Scientist: The target is a glutaredoxin from Gammaproteobacteria: MFRVYGKSNCPYCVKAVSLLQGDSIEYEYYDISGNKELIDNFKSQGFTTVPQIWFNDEHIGGYDDLVKFIDK

The starting binder is a nanobody, numbered sequentially along its chain: QVQLVESGGGLVQAGGSLRLSCAASGSIRRILIMGWYRQAPGKERELVAAIFGRRFPEYADSVKGRFTISRDNAKNTVYLQMNSLKPEDTAVYYCNFDILIRLGGELYVHDYWGKGTPVTVSS

Predicted structure:
């Protein structure tokens, strides 16, 4: 299960979820806009950009990392 | 190196149709997104249509129902069928692909732009 964390007005977030949808890959999307606690938690882990993507418990990274992950 | 080449632009009467093509050549592992953008004089470049992955099309509201985007994966080519053209559709049309390439055993994601193909819709 892919989980995509993104924000409003985020072109790479749109690319990521649209690519998953276009290839019929199941995902969940979480909009973190206005969620200061979650944003601060991401920053404390070094995740300073969106999208941030997981497959199950594995952190994939951003859009470029997702593309490489699904190419396997 | 990857190169994109557009074709099919030109002059057409309002209500007419054009079909744009954009073919990618070069060292390509996978094309992820195929898109068409347009720019009229004095305006910002805007998205017209895109295909994400194999079959998820998205359209600007101004072209829905009139334009159809499609892809031919065997030819690394995207098409834009433009019907019921209006003078407001006059612009230079650019293709833009997100492409996964392999260089020296490493994978890279890059976006590429065509040089543009002018479309003029006369009254």
């Amino acid at each position: 299960m892919f989980r995509v964390y993104g924000k409003s007005n985020c072109p790479y977030c749109v690319k990521a979820v649209s690519l998953l949808q276009g290839d019929s890959i199941e995902y969940e999307y979480y909009d973190i806009s206005g969620n200061k606690e979650l944003i601060d938690n991401f920053k404390s882990q070094g995740f300073t950009t969106v999208p941030q993507i997981w497959f199950n418990d594995e952190h994939i990274g951003g859009y470029d990392d997702l593309v490489k992950f699904i190419d396997k | 190196q990857v190169q994109l080449v557009e074709s099919g632009g030109g002059l057409v009467q309002a209500g007419g149709s054009l079909r744009l093509s954009c073919a990618a050549s070069g060292s390509i592992r996978r094309i992820l997104i195929m898109g068409w953008y347009r720019q009229a004089p004095g305006k910002e470049r805007e998205l017209v249509a895109a295909i994400f992955g194999r079959r998820f099309p998205e359209y600007a509201d101004s072209v829905k129902g009139r334009f159809t985007i499609s892809r031919d994966n065997a030819k690394n080519t995207v098409y834009l069928q433009m019907n019921s053209l209006k003078p407001e559709d006059t612009a230079v049309y650019y293709c833009n692909f997100d492409i996964l390439i392999r260089l020296g055993g490493e994978l890279y994601v890059h976006d590429y732009w065509g040089k543009g193909t002018p479309v003029t819709v006369s009254s």

How does it sit on the target?

Colleague: It has no reliably predicted placement. All structures and binding effects here are computed rather than measured.

Scientist: Then what about F56→K in the binder's CDR2, where the phenylalanine has no assignable contacts?

Colleague: That candidate comes out behind in the prediction. Its placement is also uncertain, so contacts offer no explanation.

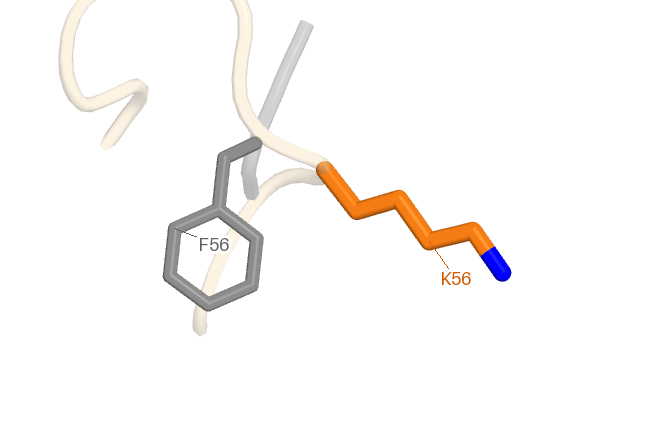
F56→K, with the old binder laid onto the new pose, the old side chain gray and the new one orange; target residues, blue in close-ups, are too distant to draw. Only one of the repeated predictions is pictured each time, with dashes for its possible hydrogen bonds; the text follows the consensus of the predictions, so the two can differ.

Scientist: And F56→I, keeping that position hydrophobic?

Colleague: It is predicted to diminish binding. There is still no dependable pose to interpret, and the starting design remains the incumbent.

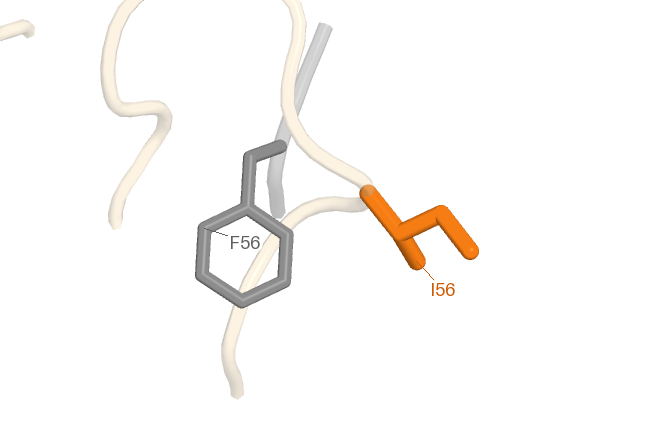
F56→I, with the old binder laid onto the new pose and no target residue near enough to draw.

Scientist: Next door, R55 also has no known partner. What does R55→S do?

Colleague: It is predicted to be beneficial and becomes the incumbent. A pose emerges in which S55 hydrogen-bonds to the backbone of target G22, including through its own backbone. A small polar residue may allow a close approach that arginine hinders.

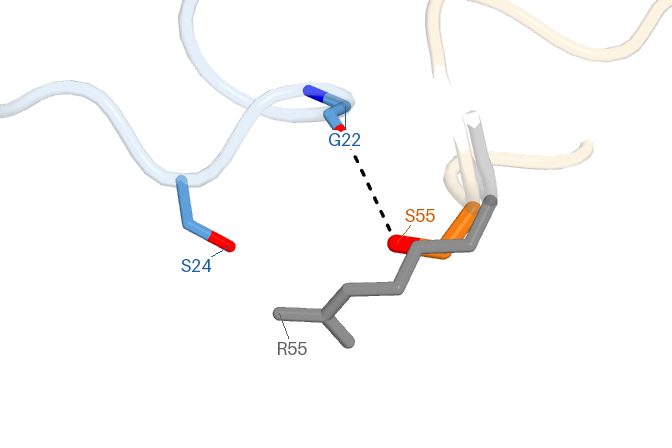
R55→S, with target G22 and S24.

Scientist: In CDR1, I33 rests against target K15. How does I33→A fare?

Colleague: It comes out behind in the prediction. Alanine makes no persistent contact, S55 loses its bonds to G22, and binder L107 stops packing against target K68. Isoleucine's fit against the lysine's hydrocarbon stem may steady the whole arrangement.

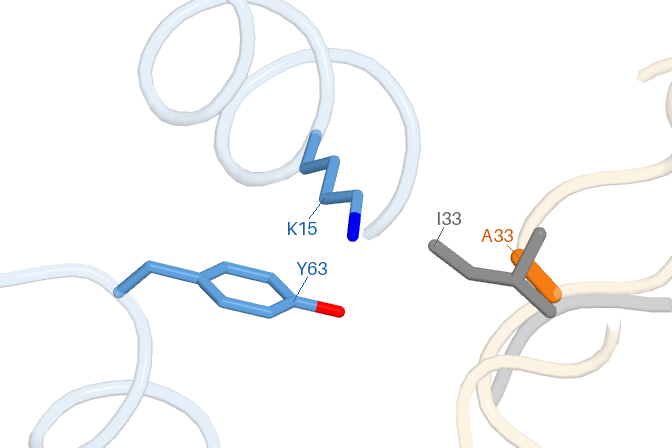
I33→A, with target K15 and Y63.

Scientist: L107, in CDR3, lies against target K68 and hydrogen-bonds to it through its backbone. What about L107→E?

Colleague: Predicted binding drops sharply, and the pose becomes unreliable. Glutamate might seem a natural partner for lysine, but this spot probably needs nonpolar packing, and target D71 nearby could repel an acid.

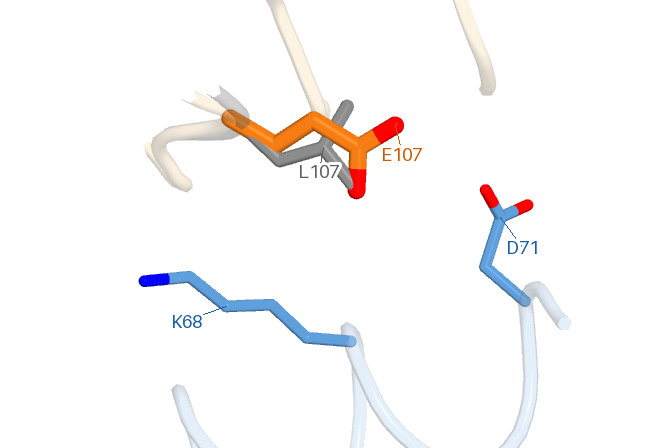
L107→E, with target K68 and D71.

Scientist: Back in CDR2, F52 packs against target S18. What does F52→Y bring?

Colleague: It is predicted to boost binding, so it is carried forward. Tyrosine keeps the S18 contact, while binder R30 switches its salt bridge from target D71 to D23. The hydroxyl shows no hydrogen bond of its own, so the benefit may come from a subtle repositioning.

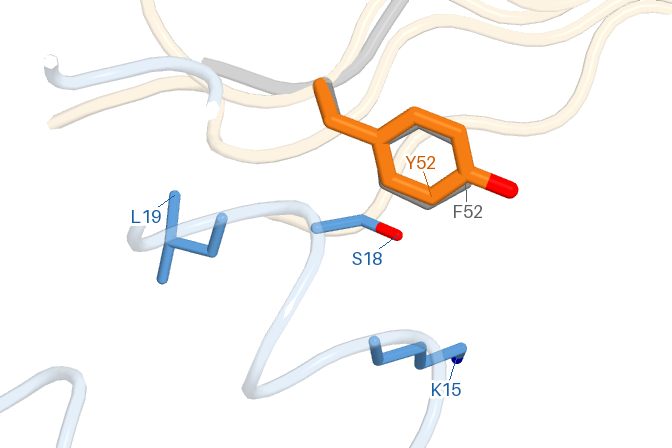
F52→Y, with target K15, S18 and L19.

Scientist: CDR3's L100 sits against target V67 and D71. What happens with L100→Y?

Colleague: The candidate falls far behind in the prediction. Tyrosine keeps those neighbours and reaches K68, but L107 loses both its packing and its hydrogen bond there. The ring probably crowds out a useful interaction.

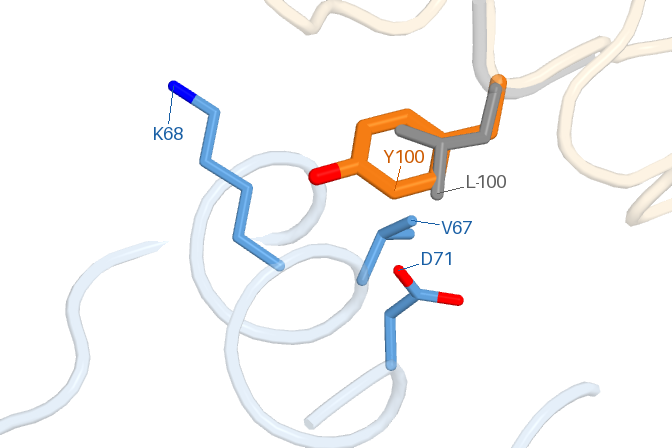
L100→Y, with target V67, K68 and D71.

Scientist: Returning to I33 and its contact with K15, how about I33→L?

Colleague: That is predicted to be deleterious. Leucine, like alanine, has no lasting contact with the target. Since it matches isoleucine in size, the position of the branch seems to matter too.

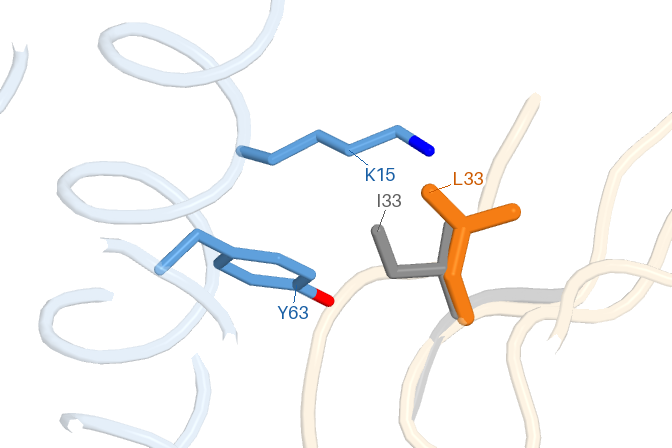
I33→L, with target K15 and Y63.

Scientist: R30 in CDR1 now forms a salt bridge with target D23. What does R30→E do?

Colleague: It is predicted to diminish binding greatly, and no trustworthy pose remains. Putting an acid opposite an aspartate likely turns attraction into repulsion.

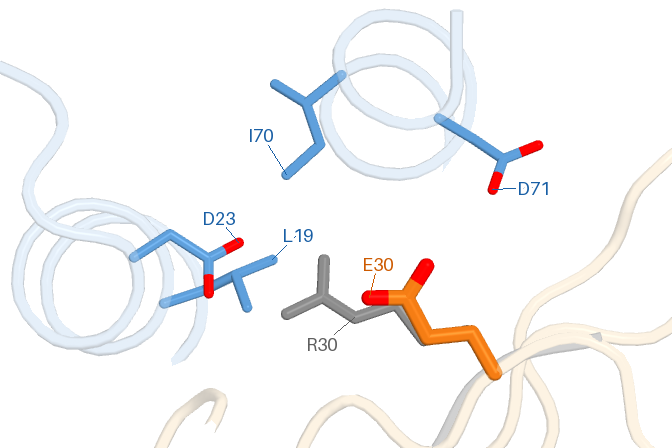
R30→E, laid onto the earlier design's pose, with target L19, D23, I70 and D71.

Scientist: And R30→N, placing an uncharged amide opposite D23?

Colleague: This too comes out far behind in the prediction, with its placement uncertain. Avoiding repulsion is apparently not enough, as asparagine lacks both arginine's charge and its reach.

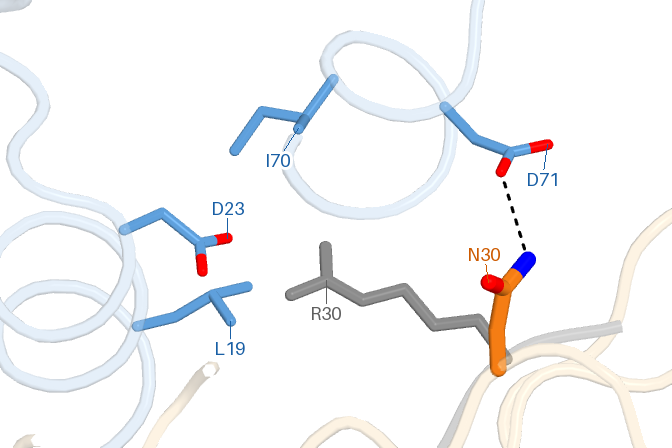
R30→N, with target L19, D23, I70 and D71.

Scientist: In the incumbent, F56 packs against target S18 and Q21. What about F56→Y?

Colleague: The mutation is predicted to be neutral and is not kept. Tyrosine touches the same residues, and its hydroxyl appears to add nothing.

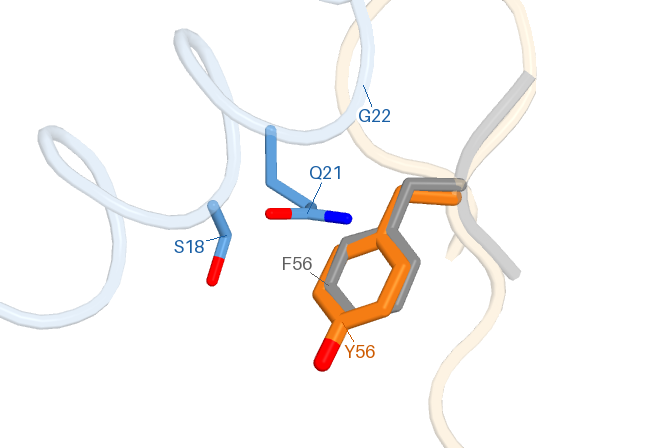
F56→Y, with target S18, Q21 and G22.

Scientist: How does R30→K fare, with a different positive group at the D23 salt bridge?

Colleague: It is predicted to diminish binding, though less severely than glutamate or asparagine. Lysine only grazes D23. Charge seems to help, but arginine's longer reach and broad guanidinium group may be needed to hold the bridge.

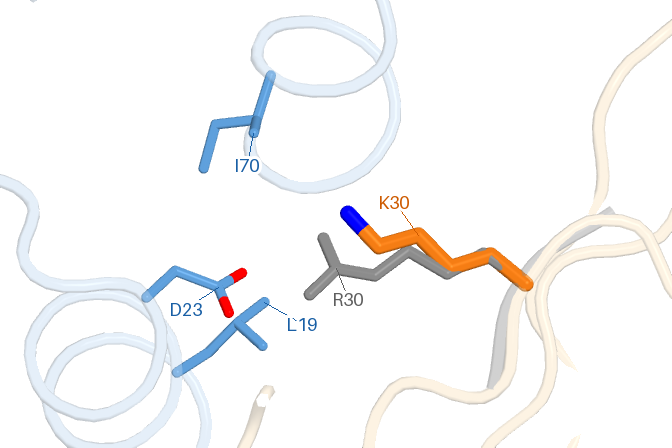
R30→K, with target L19, D23 and I70.

Scientist: P57 in CDR2 makes no consistent contact with the target. What does P57→I do?

Colleague: It comes out ahead in the prediction and becomes the incumbent. Isoleucine stays off the target too, but binder D98 gains packing against K15. Removing proline's backbone constraint might let the loop settle differently; the contacts do not establish the cause.

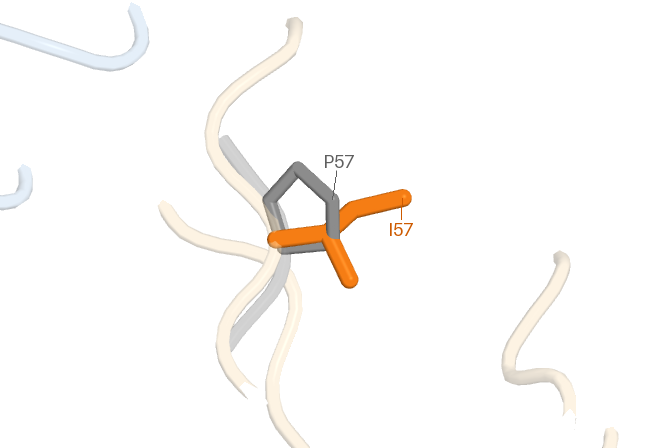
P57→I, with no target residue near enough to draw.

Scientist: R30 still pairs with D23. What about an aromatic there, R30→Y?

Colleague: The predicted effect is strongly deleterious, and the pose is no longer dependable. Bulk and a hydroxyl seem unable to stand in for the salt bridge.

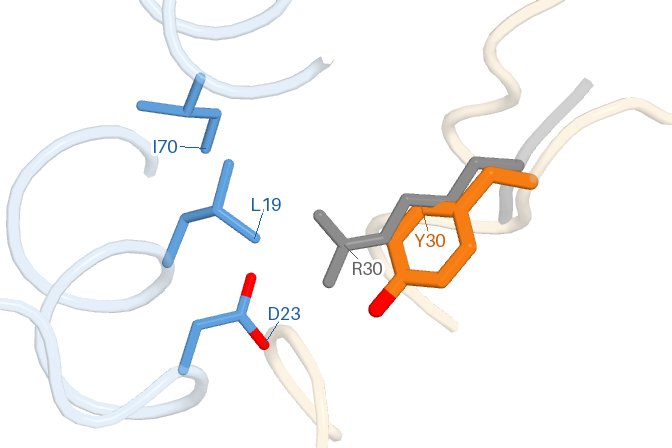
R30→Y, with target L19, D23 and I70.

Scientist: What does F56→K do on this incumbent, where the phenylalanine rests against S18 and Q21?

Colleague: Predicted binding is essentially unchanged, so F56 stays. Lysine retains the packing and adds hydrogen bonds to both residues, perhaps just offsetting the lost ring. This mutation was predicted to hurt the starting design, so its effect depends on context.

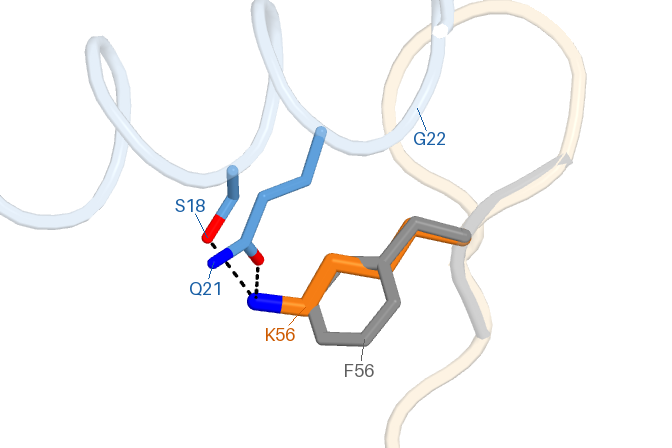
F56→K, with target S18, Q21 and G22.

Scientist: Consider Y52→S together with D98→I. Y52 touches S18, while D98 in CDR3 packs against K15, forms a salt bridge with it and hydrogen-bonds to target Y63.

Colleague: The pair is predicted to diminish binding severely, leaving no reliable pose. Serine gives up the aromatic surface, and isoleucine cannot make aspartate's polar bonds. Either loss could be responsible, and this candidate cannot separate them.

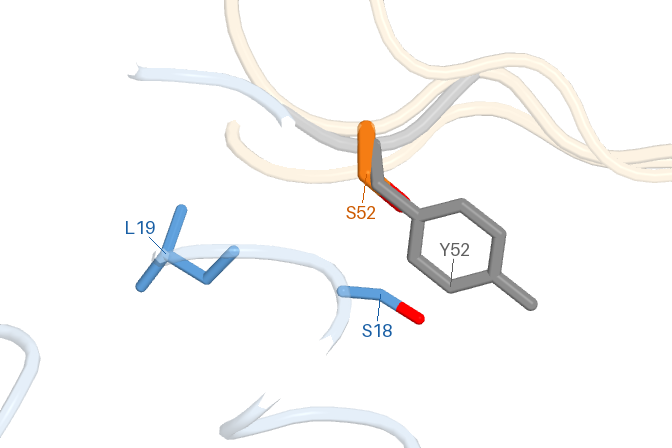
Y52→S, with target S18 and L19.

Scientist: What about L32→V with F56→K? L32 in CDR1 packs against target L19 and V67, and F56 against S18 and Q21.

Colleague: Together they are predicted to boost binding, and both enter the incumbent. V32 keeps V67 but leaves L19, and K56 again packs against and hydrogen-bonds to S18 and Q21. D98 loses its packing on K15 but keeps the salt bridge. Since F56→K alone was neutral on the same background, the gain probably comes from valine or the combination. A shorter side chain may let the surfaces fit more comfortably.

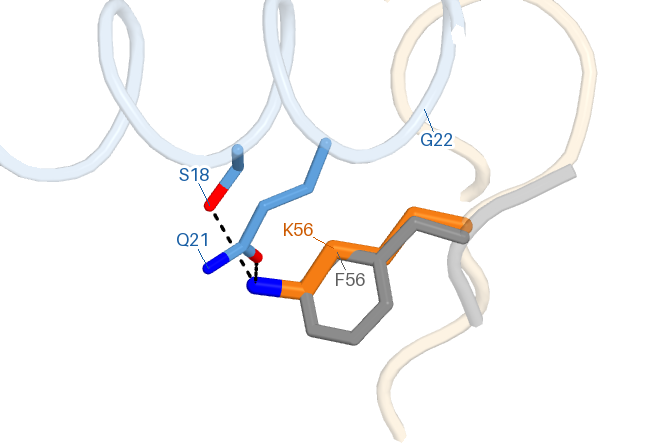
F56→K, with target S18, Q21 and G22.

Scientist: In CDR3, how do L107→P and Y108→F fare together? L107 has its packing and backbone bond with K68, which Y108 only brushes.

Colleague: They come out far behind in the prediction. Both new residues make only glancing contact with K68. Proline lacks a backbone NH and restricts the loop, making it the likelier cause, although neither mutation is tested alone.

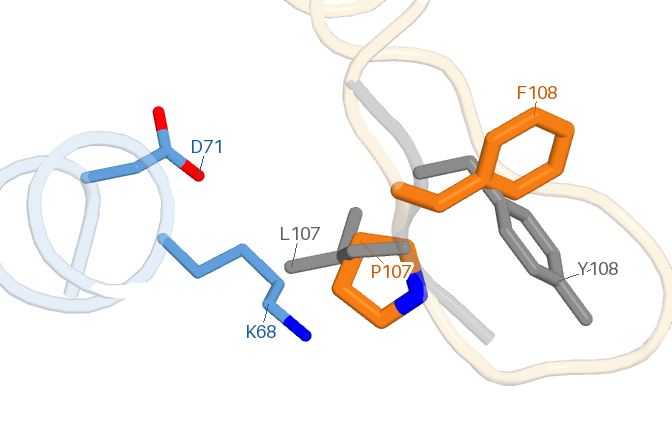
L107→P and Y108→F, with target K68 and D71.

Scientist: And L100→I, where leucine meets V67 and D71?

Colleague: It is predicted to be deleterious and is not kept. Isoleucine preserves those contacts, but L107's backbone bond to K68 disappears, as it does with tyrosine. Leucine's shape may help hold CDR3 in position.

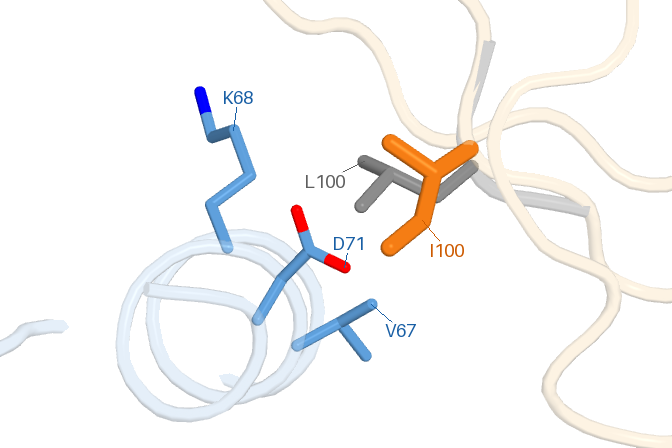
L100→I, with target V67, K68 and D71.

Scientist: Which design is the overall best?

Colleague: The one carrying L32→V, F52→Y, R55→S, F56→K and P57→I. It comes out far ahead of the start in the prediction, with a confidently modelled interface: QVQLVESGGGLVQAGGSLRLSCAASGSIRRIVIMGWYRQAPGKERELVAAIYGRSKIEYADSVKGRFTISRDNAKNTVYLQMNSLKPEDTAVYYCNFDILIRLGGELYVHDYWGKGTPVTVSS

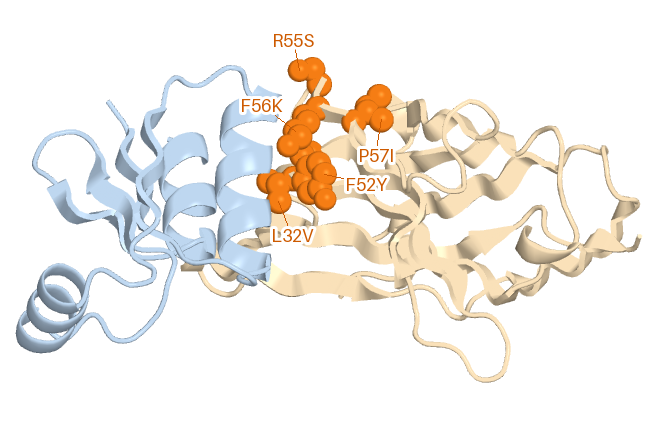
The final complex, with the target pale blue, the binder pale orange and side chains that differ from the start as orange spheres.

Scientist: So what does this target want from a binder?

Colleague: The predictions favor nonpolar packing on its mostly helical site, supported by well-placed charges. Binder R30 pairs with target D23, and every replacement tried there is predicted to weaken binding. Binder R29 pairs with target D71, and binder D98 engages target K15 and Y63, though neither is tested alone.

For packing, they favor binder I33 against target K15, Y52 against S18, L100 against V67 and D71, and L107 against K68, with its backbone available for hydrogen bonding. Binder V32 and V109 also cover target V67, with V109 reaching D64.

In CDR2, they favor a small serine at 55, which joins binder R54 in bonding to the backbone of target G22. Position 56 accepts an aromatic or lysine against target S18 and Q21 once the pose is established, and isoleucine is preferred to proline at 57.

The predictions argue against losing arginine at 30, putting an acid or probably a proline at 107, and resizing or reshaping the side chains at 33 and 100, where even exchanging leucine and isoleucine is unfavorable.